# Side-chain changes in a minibinder against bacterial ferritin

The target was a bacterial ferritin, an iron-storage protein, and the binder was a 64-residue design with two helices. All structures and binding outcomes here were computed, not measured.

Target sequence: MLVSENIIEAINEQVGKEFEASLQYEAISAHFAAESLPHLSRHFAKQAEEEREHAHRFMRFVIDAGGRVKIPGIAAPQCSFESAREAVRLSLEREIAVTSLINRIVDLALKENDHITNNFLQWFLKEQLEEVSSMDQLLKIVERAGESNLLLVEQLLAEEKEKLLRAKIEDEEEEDEE

Starting design: SDEEEELTEEEKEAIEEEIDELQDEADELWARAKSETDPEKKQELINEDIEIDIRAFFLKKLIT

Folding the sequences together gives this model.
């Protein structure tokens, strides 16, 4: 094995935490769907998909390192929310907690002089910085809009997504220069 | 991501500058809204802030 059993065990535990995060985002997506907020619902469904992909990256690393994947027990997510603000705040808190867990694996890798694991984890540290920043901004938006103004947030999410999609199509059509 | 051609570093820097300008504008609008006493004008400032915040949010996703 290219890395220690302690590293393999820590990464297997992290696989469980990434799947747990995925299930939490599924529950939040379902909450927004039930509240007739489809764009927020879709945003969190996409977040759930990304956390599932993160779990798969950890699993691939275990396999490539010559270890065995052992998926731990996964806690049930919170499924009841009193507000959009509560759901987004939980999301931010969970991203910060996941970042802390990854930092502890980095500490273990550094203590063992495990440069392979440390290098692999750098991708996740960059991702977590972006995830925390993005969720913090979404929390700001929801807090500033207020619970009575979420339909405006929905309308603007839809409009800005459409504008970016249209701009991307035009750029592709204009790239034929030779 | 994988389905798009990579933005050049120059393009990413331009988008980052636009994000910074939008965030500054949004924060200024929010500050004005907090001090506004007319409920209708306060709501208009909040709505404009939200539009700009959401634009910055999507631009950030574009470069990450």
């Amino acid at each position: 094995m290219l890395v220690s059993e302690n590293i393999i065990e820590a990464i297997n535990e992290q696989v469980g935490k990434e799947f747990e995060a995925s299930l939490q985002y599924e529950a939040i997506s379902a909450h927004f769907a039930a509240e007739s907020l489809p764009h927020l619902s879709r945003h969190f469904a996409k977040q759930a998909e990304e956390e599932r992909e993160h779990a798969h990256r950890f699993m691939r690393f275990v396999i490539d390192a010559g270890g065995r994947v052992k998926i731990p027990g996964i806690a049930a997510p919170q499924c009841s929310f009193e507000s959009a603000r509560e759901a987004v705040r939980l999301s931010l808190e969970r991203e910060i907690a996941v970042t802390s867990l990854i930092n502890r694996i980095v500490d273990l890798a550094l203590k063992e002089n495990d440069h392979i694991t440390n290098n692999f984890l750098q991708w996740f540290l960059k991702e977590q910085l972006e995830e925390v920043s993005s969720m913090d901004q979404l929390l700001k938006i929801v807090e500033r809009a207020g619970e009575s103004n979420l339909l405006l947030v929905e309308q603007l999410l839809a409009e800005e997504k459409e504008k970016l999609l249209r701009a991307k199509i035009e750029d592709e059509e204009e790239e034929d220069e030779e | 991501s994988d389905e798009e051609e990579e933005l050049t570093e120059e393009e990413k820097e331009a988008i980052e500058e636009e994000i910074d300008e939008l965030q500054d504008e949004a924060d200024e609008l929010w500050a004005r809204a907090k001090s506004e006493t007319d409920p209708e004008k306060k709501q208009e400032l909040i709505n404009e802030d939200i539009e700009i915040d959401i634009r910055a949010f999507f631009l950030k996703k574009l470069i990450t």

The binder's second helix laid I50, I54, F57 and F58 along a hydrophobic strip that included target L138, I141, L156, L157 and L164. Beside it, binder D27, D49 and D53 formed salt bridges with target R144, against which binder W30 also rested. Each mutant was made from the working design, the best so far.

## 1. I50→F

Were the binder to take on I50→F, the predicted result would be a large loss of binding. The isoleucine had nestled among target I141, R144, A145 and L156. With phenylalanine, the binder could not be placed reliably, which suggested that the ring was too bulky for this site.

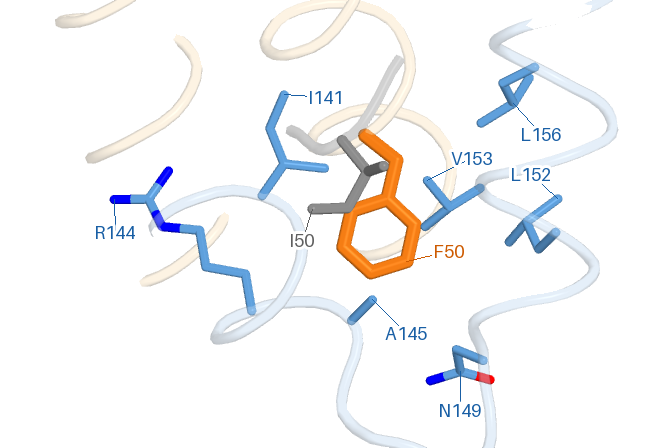
I50→F near target I141, R144, A145 and L156, with the old side chain gray, the new one orange and target residues blue. In every panel, a dashed line is a polar contact in that particular model; the discussion ignores those that don't recur across predictions.

## 2. D2→E, E51→R, T64→Q

The D2→E, E51→R, T64→Q mutant was predicted to bind more tightly and became the working design. On the second helix, E51 had sat near like-charged target E160. Arginine still touched target L156 and paired with E159, plausibly relieving repulsion despite nearby K163. The binder's terminal Q64 hydrogen-bonded to the backbone of target E130, while loop position 2 stayed free. No change was tested alone.

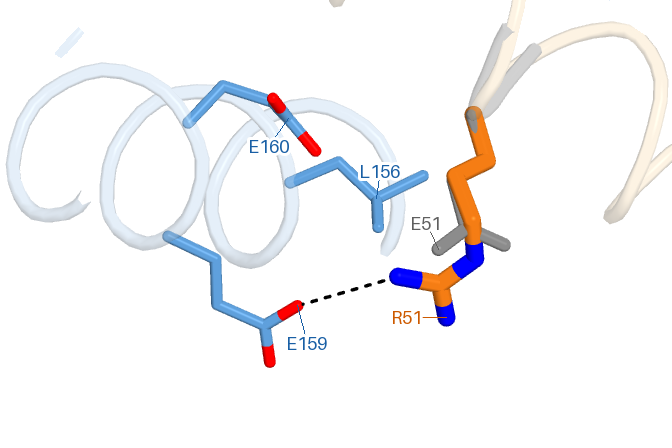
E51→R beside target L156, E159 and E160.

## 3. N47→K, R51→Y, I54→N

Together, N47→K, R51→Y and I54→N sharply lowered predicted affinity, leaving no dependable complex. N47 had touched target L152, R51 had paired with target E159, and I54 had occupied the middle of the hydrophobic strip. Burying a polar asparagine there was one likely cost, and losing the arginine's charge another.

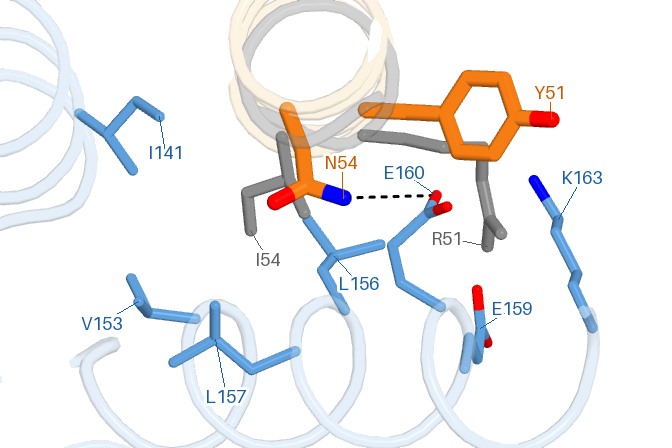
I54→N and R51→Y near target I141, L156, L157 and E159.

## 4. D49→E, I50→R

With D49→E and I50→R engineered in, the target was expected to find the binder a far looser partner. No trustworthy arrangement emerged. D49 had paired with target R144, and glutamate kept that charge, so suspicion fell on R50, a positive charge in a largely nonpolar site beside the same target arginine.

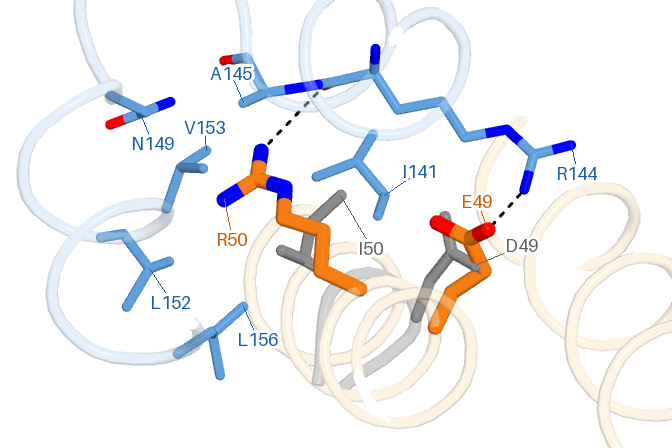
I50→R and D49→E near target I141, R144 and A145.

## 5. S1→N, E4→Y

Once S1→N and E4→Y were made, modelled recognition of the target continued essentially unaltered. Both positions lay in the binder's opening loop and had no lasting target contact before or after. Neither change was kept.

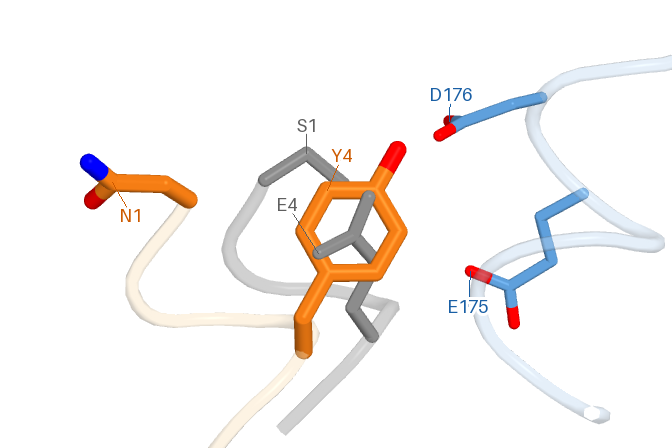
E4→Y and S1→N, shown with target E175 and D176.

## 6. E4→N, Q23→E, R55→D

When the binder took on E4→N, Q23→E and R55→D, the predicted result was a loss of binding. On the second helix, R55 had paired with target E160. Aspartate faced that residue with a like charge, which a new bridge to target K163 apparently did not offset. Binder position 4 stayed free, and position 23 still only grazed target Q137.

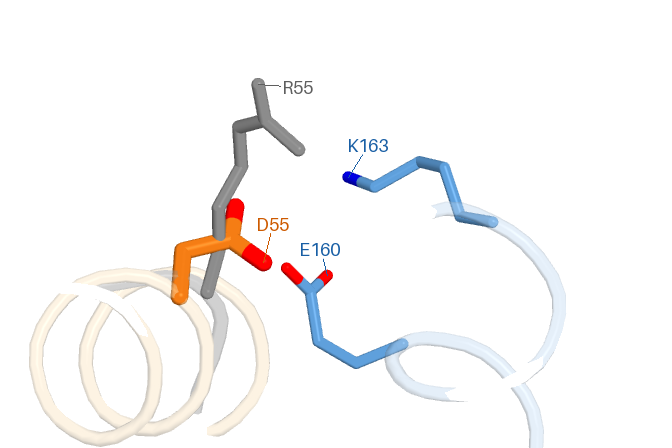
R55→D beside target E160 and K163.

## 7. D27→Y, D49→N, Q64→R

The D27→Y, D49→N, Q64→R mutant was computed to bind less tightly than the working design. Binder Y27 lost touch with target R144, and N49 offered it a hydrogen bond in place of a salt bridge. Binder R64 traded its hydrogen bond to target E130 for a bridge to E131. Stripping negative charge from around R144 probably outweighed any gain.

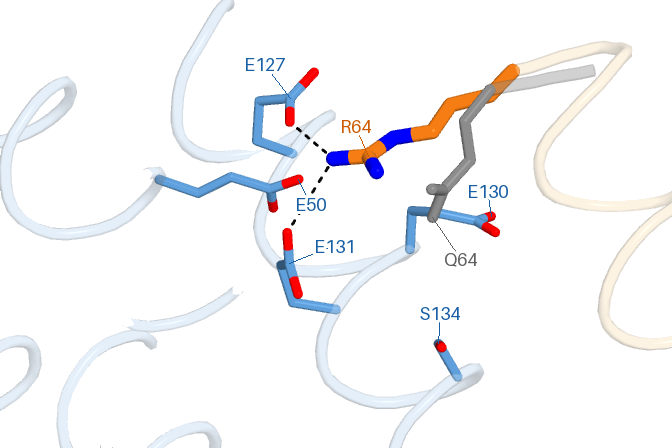
Q64→R near target E127, E130 and E131.

## 8. I54→L, K60→N

The pair I54→L and K60→N lowered predicted affinity. Leucine still met target I141, L156 and L157 but no longer reached V153 or E160, hinting that shape mattered as well as hydrophobicity. The shorter N60 lost a hydrogen bond to target S133, and binder R55 lost its bridge to target E160.

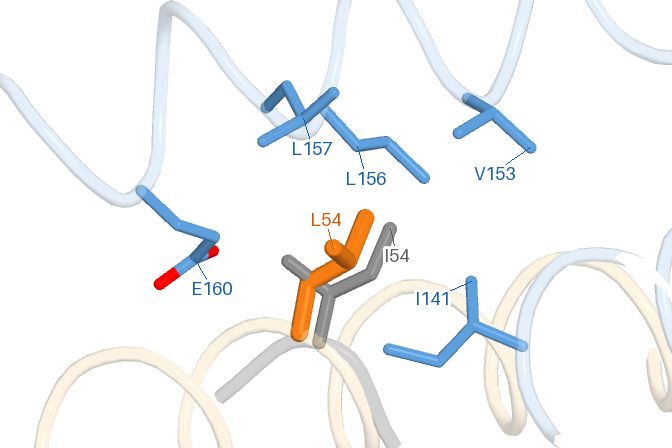
I54→L among target I141, V153, L156, L157 and E160.

## 9. F58→L

With F58→L engineered in, the target was expected to find the binder a tighter partner. Leucine gave up target L157 but stayed against E160, K161 and L164. Elsewhere, binder D27 gained a bridge to target K140, and D53 a hydrogen bond to target Q137, so the smaller side chain may have let both helices settle better. The change joined the working design.

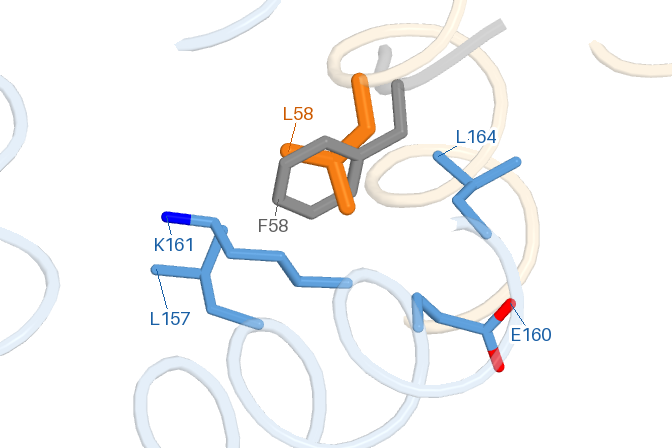
F58→L beside target L157, E160, K161 and L164.

## 10. D49→A, D53→E, F57→L

After D49→A, D53→E and F57→L were made, modelled recognition deteriorated. Alanine dropped a bridge to target R144, while E53 bridged target K140 and R144 but lost its hydrogen bonding to Q137. Binder L57 fell short of target H43 and L157, both touched by the ring, and probably underfilled the site.

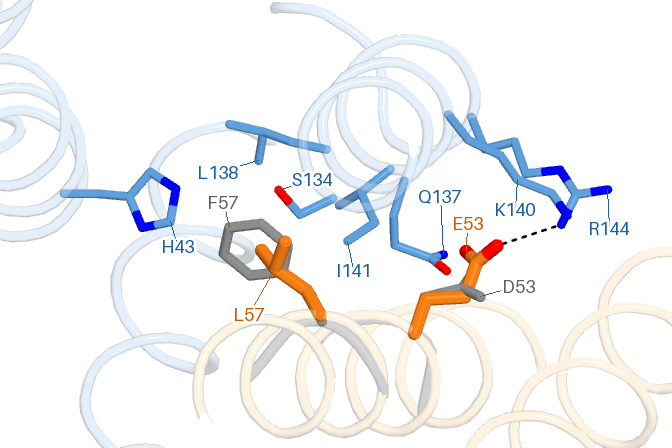
F57→L and D53→E near target H43, Q137, K140 and R144.

## 11. N47→R, F57→E

Were the binder to adopt N47→R and F57→E, a large loss of binding would be predicted. Arginine kept target L152 and added L156. Glutamate hydrogen-bonded to target S134 but abandoned H43, L138, I141 and L157. Putting a charge in that hydrophobic site seemed the likelier cause.

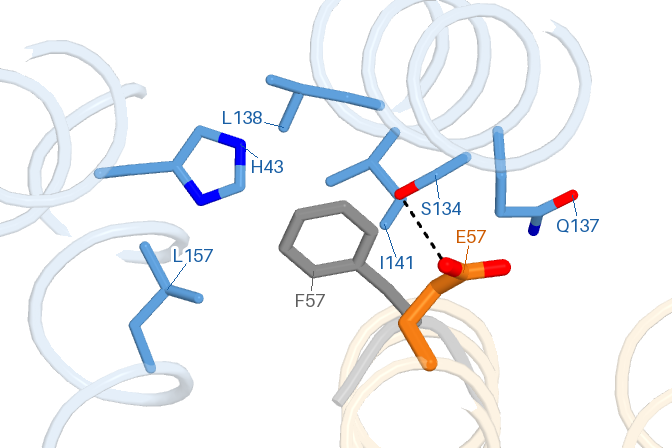
F57→E near target H43, S134, L138 and I141.

## 12. A26→L, D53→S, Q64→K

The A26→L, D53→S, Q64→K mutant was predicted to bind less tightly than the working design. Serine lost the aspartate's links to target Q137 and R144, and binder D27 lost its bridges too. On the first helix, L26 merely brushed the target. Binder K64 paired with target E50, E127 and E131, but terminal bridges apparently could not replace the central network.

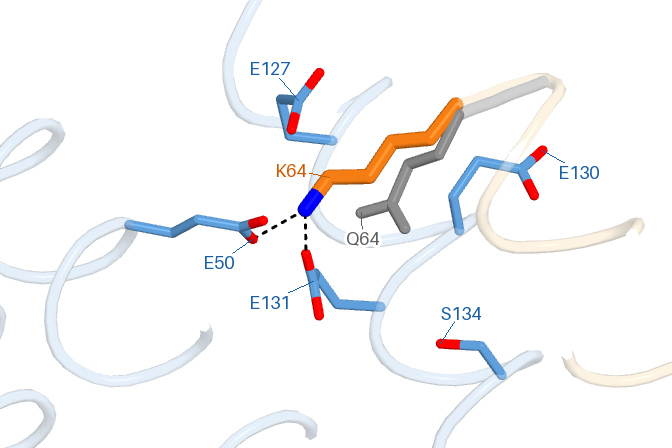
Q64→K among target E50, E127, E130 and E131.

## 13. W30→Q, I54→F, K61→S

In combination, W30→Q, I54→F and K61→S greatly lowered computed affinity, and the binder's placement became uncertain. W30 had lain against target R144, I54 had fitted the hydrophobic strip, and K61 had reached target H43, Q47 and E131. Crowding by the ring at 54 was plausible, but no reliable contacts were available to check it.

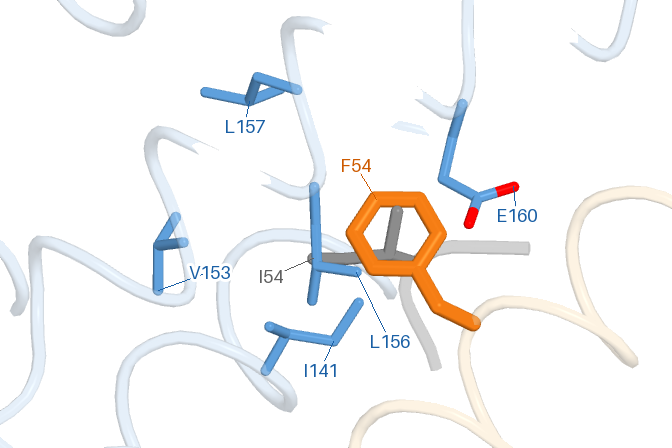
I54→F among target I141, V153, L156 and L157.

## 14. I50→L, K60→M

With I50→L and K60→M built in, the binder was modelled as a tighter partner, and both changes were carried forward. Leucine kept target R144 and A145 while exchanging L156 for I141. Methionine stayed against target S134 and Q137 without the lysine's hydrogen bond to S133. Either a better aliphatic fit or one less partly buried charge could have helped.

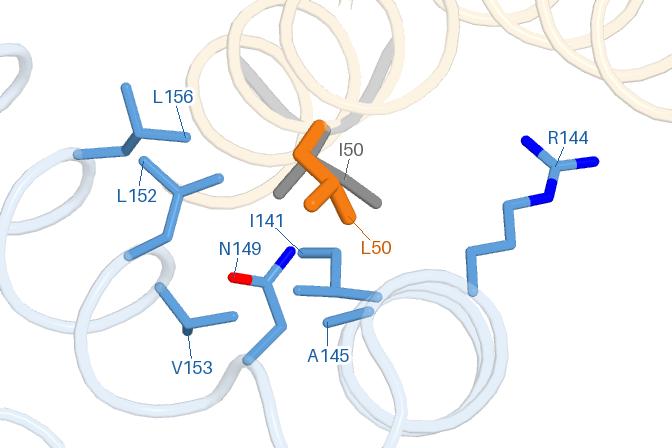
I50→L near target I141, R144, A145 and L156.

## 15. L58→I

When L58→I was made, predicted recognition continued much as before. Isoleucine kept target K161 but released E160 and L164. Binder R55 newly leaned on target E160, and M60 on target S133, perhaps compensating. The working design retained leucine.

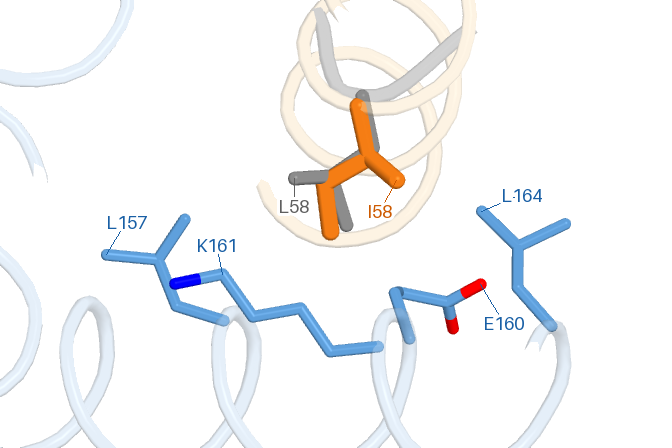
L58→I beside target E160, K161 and L164.

## 16. F57→Q, L59→I

When the binder took on F57→Q and L59→I, the computed result was weaker binding. Glutamine hydrogen-bonded to target S134 and still touched Q137, L138 and I141, but lost H43 and L157. Binder position 59 met target L164 either way, which pointed to the missing ring.

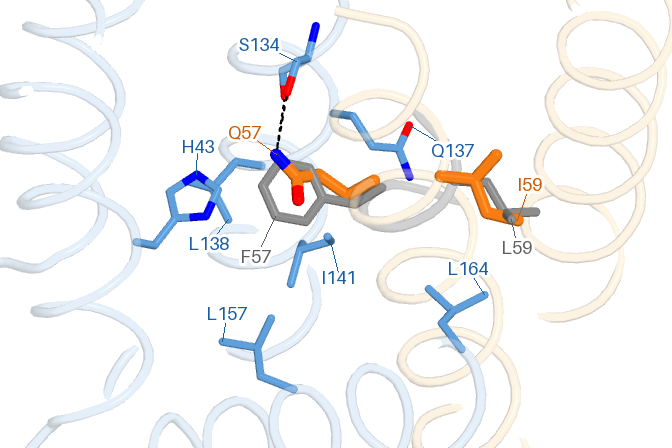
F57→Q and L59→I near target H43, S134, L157 and L164.

## 17. D49→G, I54→V, K61→L

The D49→G, I54→V, K61→L mutant was predicted to bind about as tightly as the working design and was not kept. Valine, β-branched like isoleucine, lost only target V153. Glycine gave up a bridge to target R144, and L61 kept target H43 but not Q47 or E131. The contacts did not explain why these losses cost so little.

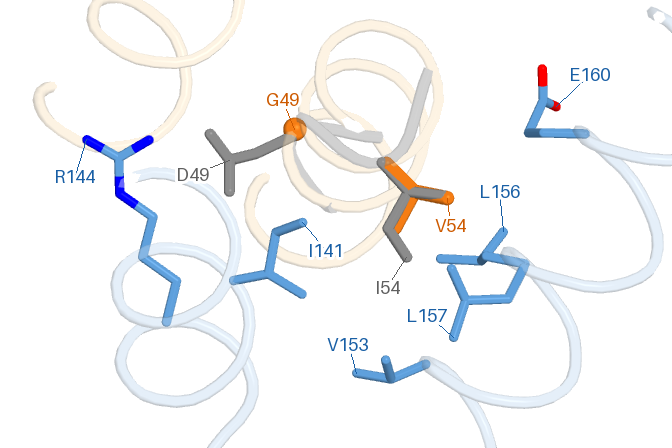
I54→V and D49→G near target I141, R144, V153 and L156.

## The final design

The best design carried D2→E, I50→L, E51→R, F58→L, K60→M and T64→Q. It was predicted to bind far better than the start, with a confidently modelled interface.

Final design: SEEEEELTEEEKEAIEEEIDELQDEADELWARAKSETDPEKKQELINEDLRIDIRAFLLMKLIQ

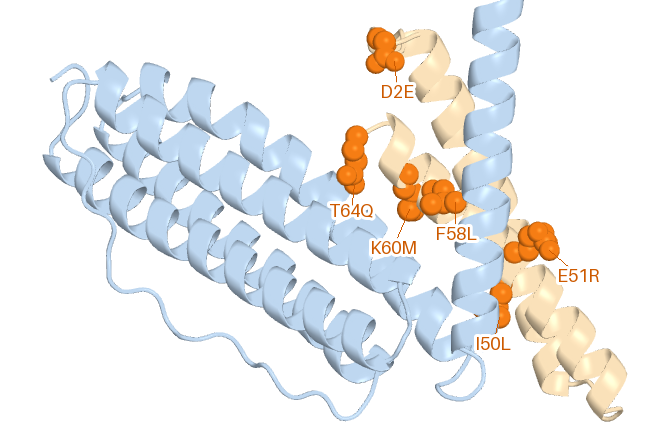
The final complex, with the target pale blue, the binder pale orange and side chains that differ from the start as orange spheres.

## What this target wants

The predictions favored a helix with closely fitted hydrophobic side chains: leucine or isoleucine at binder position 50, isoleucine or perhaps valine at 54, phenylalanine at 57, and leucine or isoleucine at 58. Phenylalanine at 50 fared badly on its own. So did combinations containing arginine at 50, asparagine, leucine or phenylalanine at 54, or any tested replacement of F57.

Around that core, the predictions favored complementary charges: binder D27 and D53 facing target K140 and R144, and binder R51 and R55 facing target E159 and E160. Methionine suited binder position 60 and glutamine position 64, while D49, K61 and the opening loop seemed more forgiving. These preferences came mostly from combined changes, but they argued against trading central packing or the acids at 27 and 53 for extra salt bridges at the binder's terminus.